The starting design is a nanobody that sits across the strands of its target, a DUF2158 domain-containing protein from Bradyrhizobium, with all three CDRs in contact. The structures and binding effects described here come from a prediction model, so they are plausible estimates and nothing has been measured.

Target sequence: MELKAGDIVMLKSGGQPLTVANVKGDDVICLWMGVEGDLFRETLPLAVLERLEEVDEDDDDEDDEDEE

Starting nanobody: QLQLVESGGGLVQPGGSLRLSCEASGFPSPPELMYWYRQAPGKQRELVAFIMSNGFPDYADSVKGRFTISRDNAKNTVYLQMNSLRPEDTAIYYCVTIEVSGRRLRRYWGKGTPVTVSS

Backbone model:
Amino acid sequence: MELKAGDIVMLKSGGQPLTVANVKGDDVICLWMGVEGDLFRETLPLAVLERLEEVDEDDDDEDDEDEE
Amino acid sequence: QLQLVESGGGLVQPGGSLRLSCEASGFPSPPELMYWYRQAPGKQRELVAFIMSNGFPDYADSVKGRFTISRDNAKNTVYLQMNSLRPEDTAIYYCVTIEVSGRRLRRYWGKGTPVTVSS
């Protein structure tokens, strides 16, 4: 997994989304906002992070929307 | 309905300045992250800058010192001040935000505003 600034990640164990500010080897500098607007910044190991799955606009539709 | 509407693009000579605006509407609260991306003809989209809800900005190396991102949360608007423009800044500029639900990320893209820097 290769991360860059601006990517959205989450701990593999779950929790709130984190924004990548910088990557230095296996150290990922992550940012997030607290409930009161506080900025939190922590360096987390790459091995504990997972990139979120990006979805299309109709990601939850089970039916095909095209009919022939 | 969630919408992002960019404005402020145009034609400018090298060394000139432009200010882009993006108004976000239909969001239940100000988006935590707002981005500017750009795409030049024949190139992939690239991140230009992002800004967090508290005003914390970050920039691509290619624009540091020339571009400034800012936001006005009361108006749900983000700005990109572009100074010292160069022909390589020519691109369509897109305002972008995200919505996270569980482990899913949805991106919302604006229509884009074209910027041409012509010598």

Numbering runs sequentially along each chain, without an antibody scheme. In CDR1, E32, L33 and Y35 meet target M33, T19 and G6, respectively. In CDR2, F50 lies against target G6 and T19, while M52, N54 and F56 cover a hydrophobic patch formed by target L31, W32, M33 and L39. CDR3 places I98, V100 and L105 on a second patch, target I8, P17 and L52, and its arginines reach the target's acidic C-terminal stretch. This design is the initial running best.

N54F+L105I is predicted to diminish binding. In the start, binder N54 touches target M33, and binder L105 rests on target I8, L52 and E54 while its backbone hydrogen-bonds to target E53 and V55. The mutant cannot be placed reliably, so contacts do not show whether the new ring or the branched isoleucine is responsible.

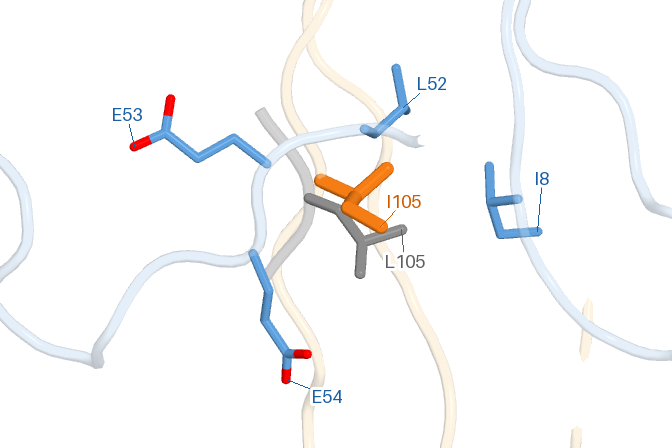
L105I laid onto the earlier design's pose, with the old side chain in gray, the new one in orange and target I8, L52, E53 and E54 in blue. The close-ups each come from a single predicted structure, whose polar contacts are dashed; a bond that most other predictions lack is treated as absent in the text.

M52L+F56D comes out behind in the prediction. Binder M52 spans target L31, W32, M33 and L39, and binder F56 helps cover L31 and L39. The mutant's pose is uncertain, but a carboxylate is plausibly a poor replacement for a ring lying against leucines.

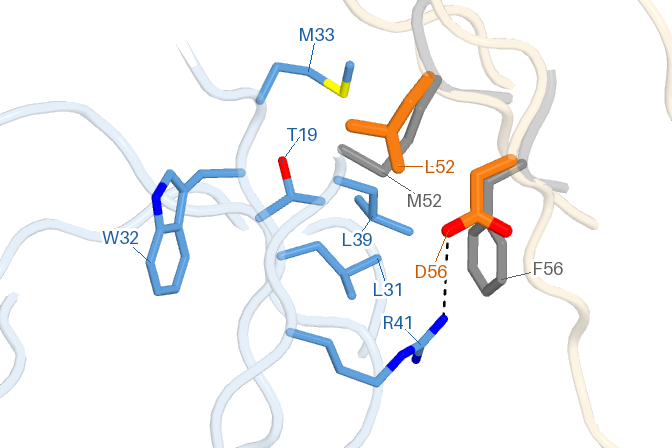
M52L and F56D beside target L31, W32, M33 and L39.

With R103H+L105W, predicted binding is weaker. Binder R103 lies along target M10 and forms a salt bridge with target E50. Histidine is shorter and mostly uncharged, and tryptophan may crowd the site of binder L105, though without a dependable pose neither explanation can be checked.

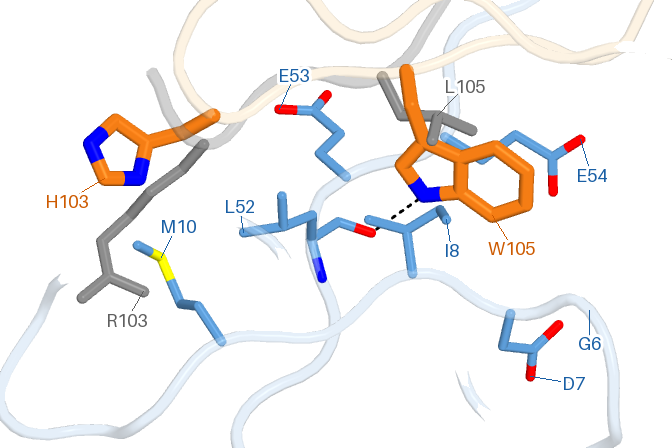
R103H and L105W near target I8, M10, L52 and E54.

M52F+L105F is predicted to be tolerated, with no gain. Binder F52 reaches the same patch as the methionine. Binder F105 keeps the backbone hydrogen bonds and trades contact with target I8 for E53, while binder F50 loses target G6. Both mutated sites appear able to take a larger hydrophobic group.

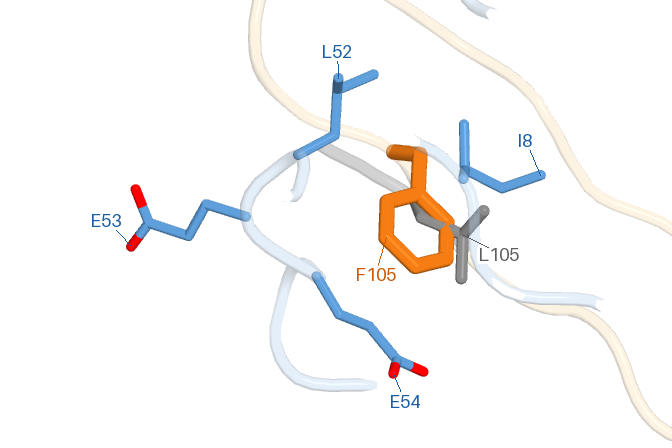
L105F with target I8, L52, E53 and E54.

N54Q+R103K leaves computed binding about where it was. Binder Q54 still meets target M33 and extends to G37. Binder K103 keeps the arginine's contact with target M10 and its salt bridge to E50, which suggests that either long, positive side chain serves here.

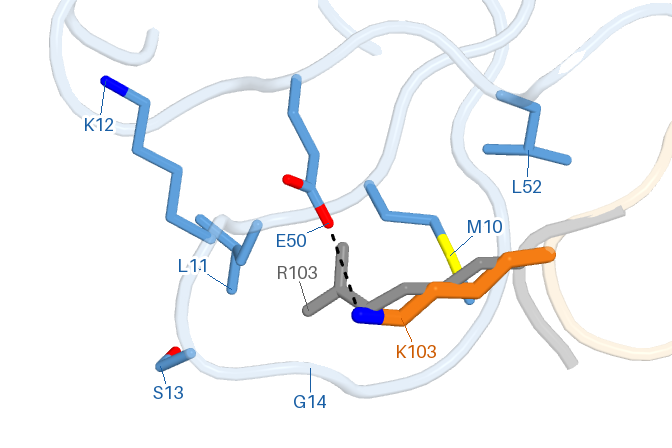
R103K among target M10, E50 and L52.

F56Y makes little difference in the prediction. The tyrosine covers target L31 and L39 just as the phenylalanine does, so the added hydroxyl seems to fit without contributing much.

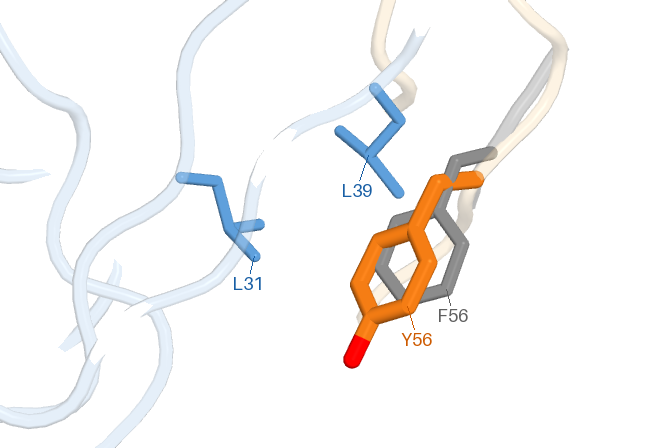
F56Y against target L31 and L39.

Computed binding goes down with Y35T+R103E. Binder Y35 originally hydrogen-bonds to the backbone of target G6, and binder R103 pairs with target E50. No trustworthy pose emerges. Repulsion between the new glutamate and target E50 is a reasonable guess, but the threonine's share is unknown.

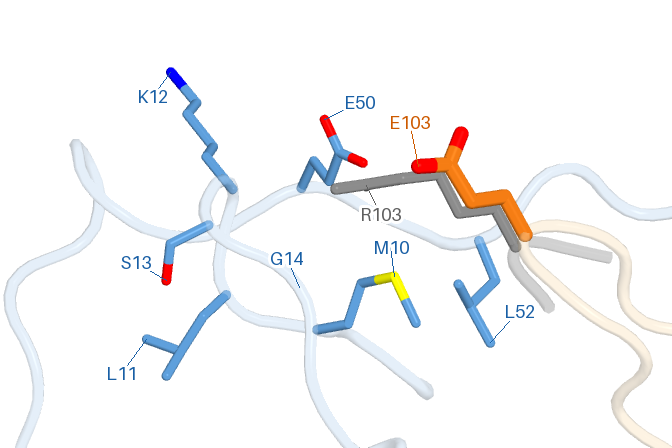
R103E near target M10, K12, E50 and L52.

E32L comes out level with the running best in the prediction. Binder E32 rests against target M33, whereas the leucine only grazes it, so the extra hydrophobic surface probably goes unused.

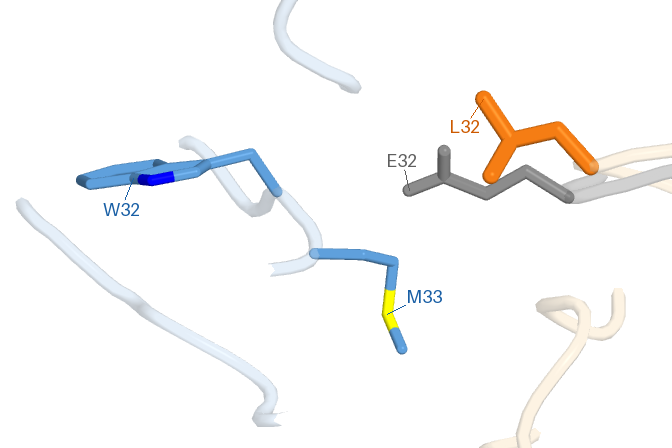
E32L beside target W32 and M33.

R103F+R106E is predicted to be damaging. It removes the arginine that pairs with target E50 and puts a negative charge where binder R106 touches target E57. The new contacts are uncertain, but a less positive CDR3 plausibly suits this acidic stretch less well.

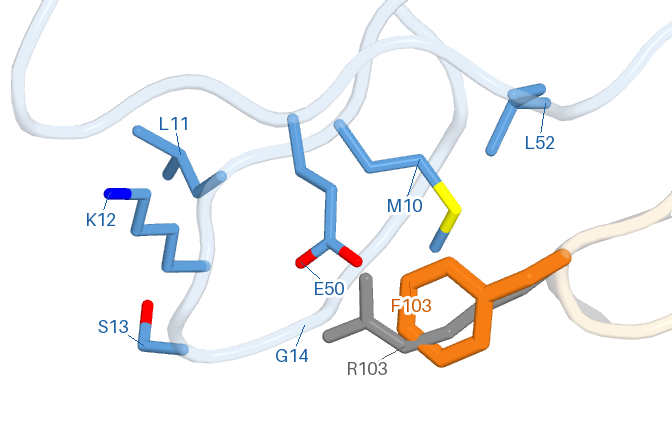
R103F with target M10, E50 and L52.

For E32L+V100F, predicted binding is weaker. Binder V100 fits against target P17 and L52, and the mutant has no well-defined placement. Since E32L alone is neutral, suspicion falls on V100F, whose ring may be too large for the valine's space.

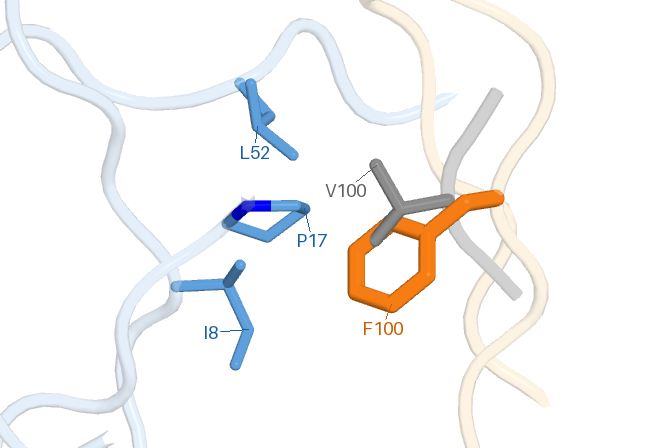
V100F near target I8, P17 and L52.

F56Y+L105I has no clear effect on computed binding. Binder Y56 stays on target L31 and L39, and binder I105 retains the leucine's contacts and backbone hydrogen bonds, although binder V100 loses touch with target L52. Because isoleucine is tolerated here, N54F becomes the likelier cause of the setback in N54F+L105I. The start remains the running best.

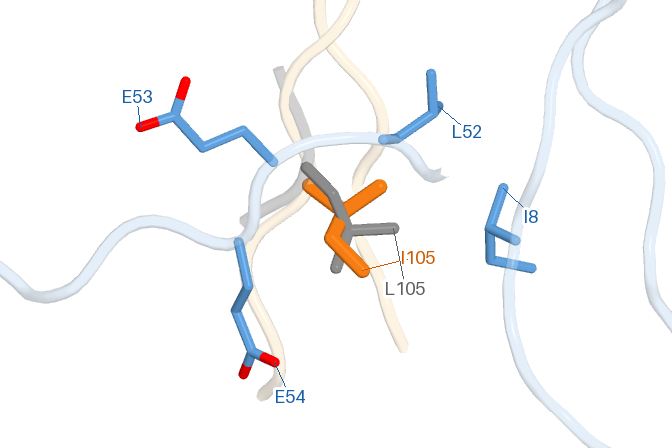
L105I against target I8, L52, E53 and E54.

Y35L+F56Y is predicted to boost binding greatly and becomes the running best. Binder L35 gives up the tyrosine's hydrogen bond to target G6 and hardly reaches that residue. Binder Y56 keeps to target L31 and L39, and binder F50 gains contact with target A21. F56Y alone changes little, so the gain points to Y35L, by itself or in combination. A smaller residue at binder position 35 may let the neighboring F50 settle more fully onto the target's strand.

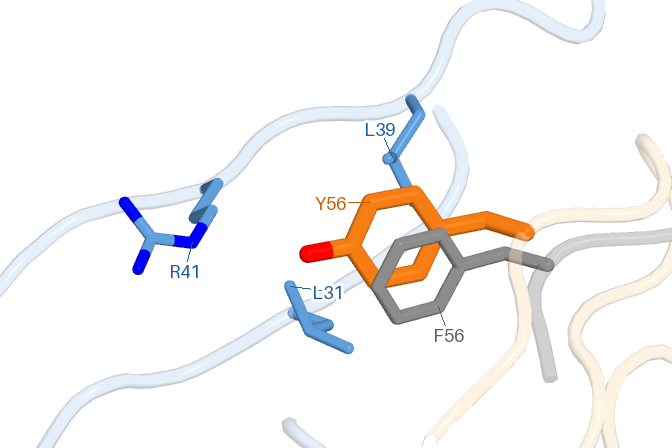
F56Y with target L31, L39 and R41.

Added to that design, S53V+R107Y comes out ahead in the prediction, and both mutations are carried forward. Binder S53 only brushes target M33, while valine sits against it, a nonpolar match for methionine. Binder Y107 stays in contact with target E54 but loses the arginine's salt bridge. That bridge appears dispensable, though the gain cannot be assigned to either mutation alone.

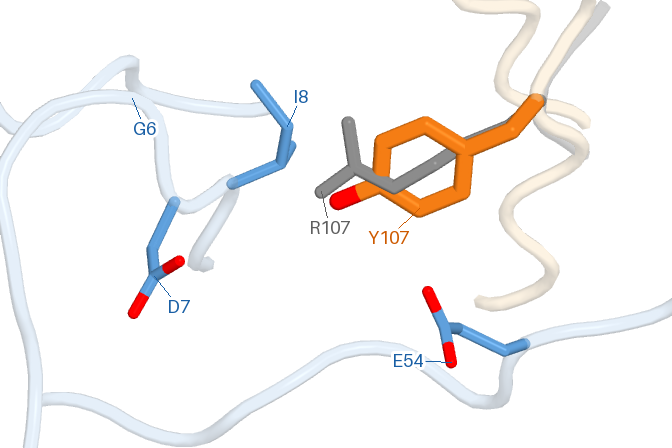
R107Y near target G6, D7, I8 and E54.

With D58V, computed binding goes up, and the mutation joins the running best. The aspartate scarcely reaches target A21, whereas the valine lies against it, and binder F50 adds contact with target V20. Replacing a charge with a hydrophobic group next to alanine probably outweighs the losses in CDR3, where binder R103 drops its backbone hydrogen bond to target E53 and binder R106 leaves target V55.

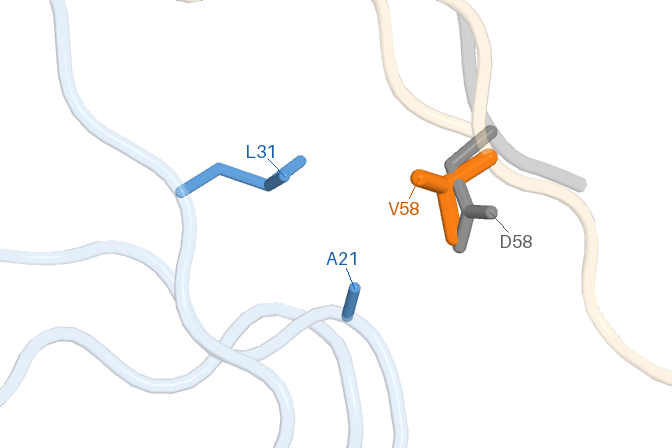
D58V beside target A21 and L31.

V100F+R103F is predicted to diminish binding sharply. Binder F100 keeps target P17 but exchanges L52 for I8. Binder F103 keeps target M10 while losing L52 and the salt bridge to E50. The whole pose shifts, and binder M52 comes away from target W32. Each mutation has already appeared in a mutant that fell behind, which suggests that rings fit this part of CDR3 poorly, although neither is tested alone.

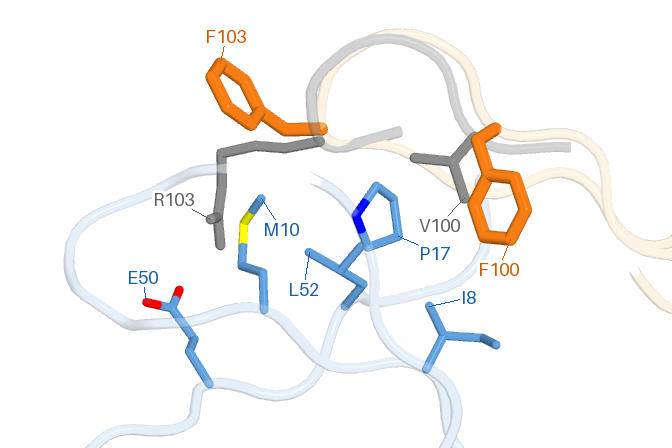
V100F and R103F among target I8, M10, P17, E50 and L52.

E32L, now made on the running best that includes D58V, is predicted to be neutral and is not kept. The leucine again makes only glancing contact with target M33, where the glutamate rests against it. Binder R103 regains its backbone hydrogen bond to target E53, with no evident benefit.

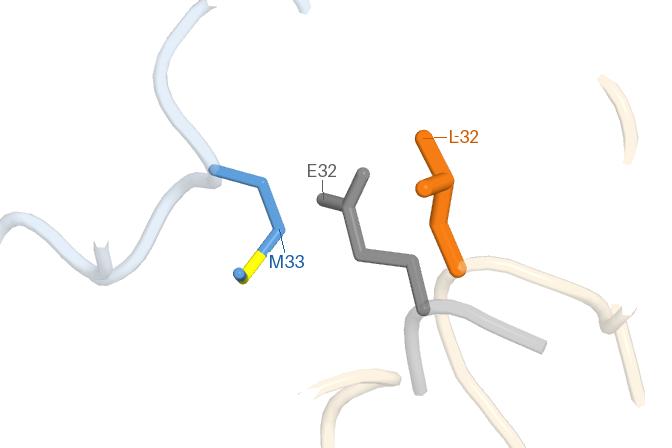
E32L next to target M33.

N54V+L105R comes out far behind in the prediction. Binder V54 keeps target M33 and adds L39, but binder M52 loses target W32. Binder R105 still lies on target I8 and L52 and hydrogen-bonds to the L52 backbone, yet the leucine's backbone pairing with target V55 is gone. A charge on this hydrophobic patch is a likely cost, though the valine may also disturb CDR2.

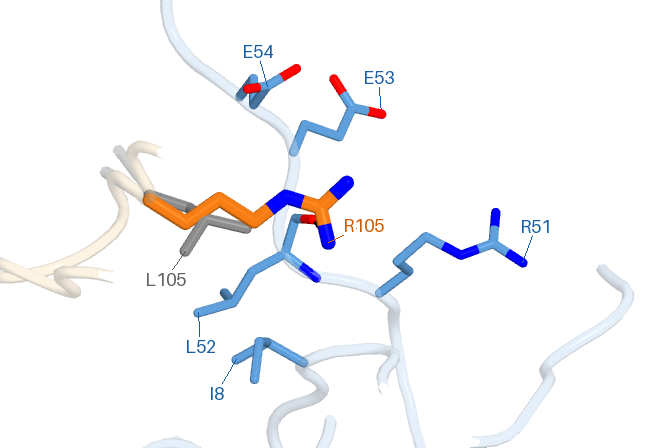
L105R with target I8, R51, L52, E53 and E54.

The best design overall is the start with Y35L+S53V+F56Y+D58V+R107Y. Its predicted binding is far stronger than the start's, and its interface is modelled with confidence.

Final nanobody: QLQLVESGGGLVQPGGSLRLSCEASGFPSPPELMLWYRQAPGKQRELVAFIMVNGYPVYADSVKGRFTISRDNAKNTVYLQMNSLRPEDTAIYYCVTIEVSGRRLRYYWGKGTPVTVSS

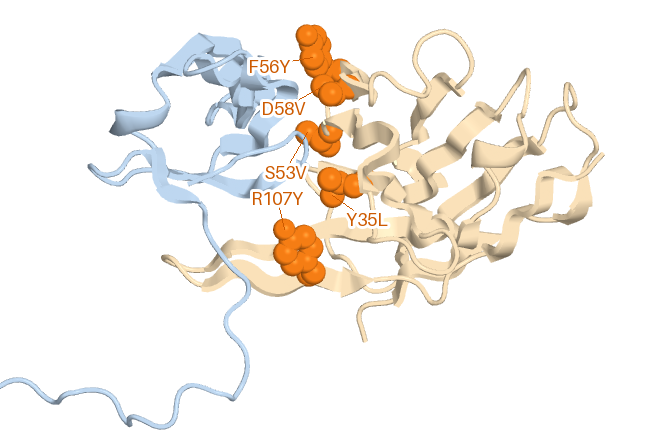
The whole final complex, with the target in pale blue, the binder in pale orange and the side chains that differ from the start as orange spheres.

Against this target, the predictions favor a continuous hydrophobic surface across the strands. Binder F50 is central, covering target G6, T19, V20, A21 and L31, with framework L47 reaching target A5 at the edge. Binder position 52 takes methionine or phenylalanine over target L31, W32, M33 and L39. Binder position 56 suits an aromatic ring, and in the final design its tyrosine also hydrogen-bonds to target R41. Around this core, modest aliphatic residues are favored: valine at binder position 58 against target A21 and, on the evidence of paired mutations, leucine at 35 and perhaps valine at 53.

In CDR3, the predictions favor a compact valine at 100 against target P17 and L52, and arginine or lysine at 103 to lie along target M10 and pair with E50. Binder position 105 suits leucine, isoleucine or phenylalanine, with its backbone paired to target V55. Binder position 107 need not be charged, and leucine at 32 adds nothing. The binder changes to avoid, all inferred from double mutants, are phenylalanine at 54 or 100, aspartate at 56, loss of the positive charge at 103, and tryptophan or arginine at 105.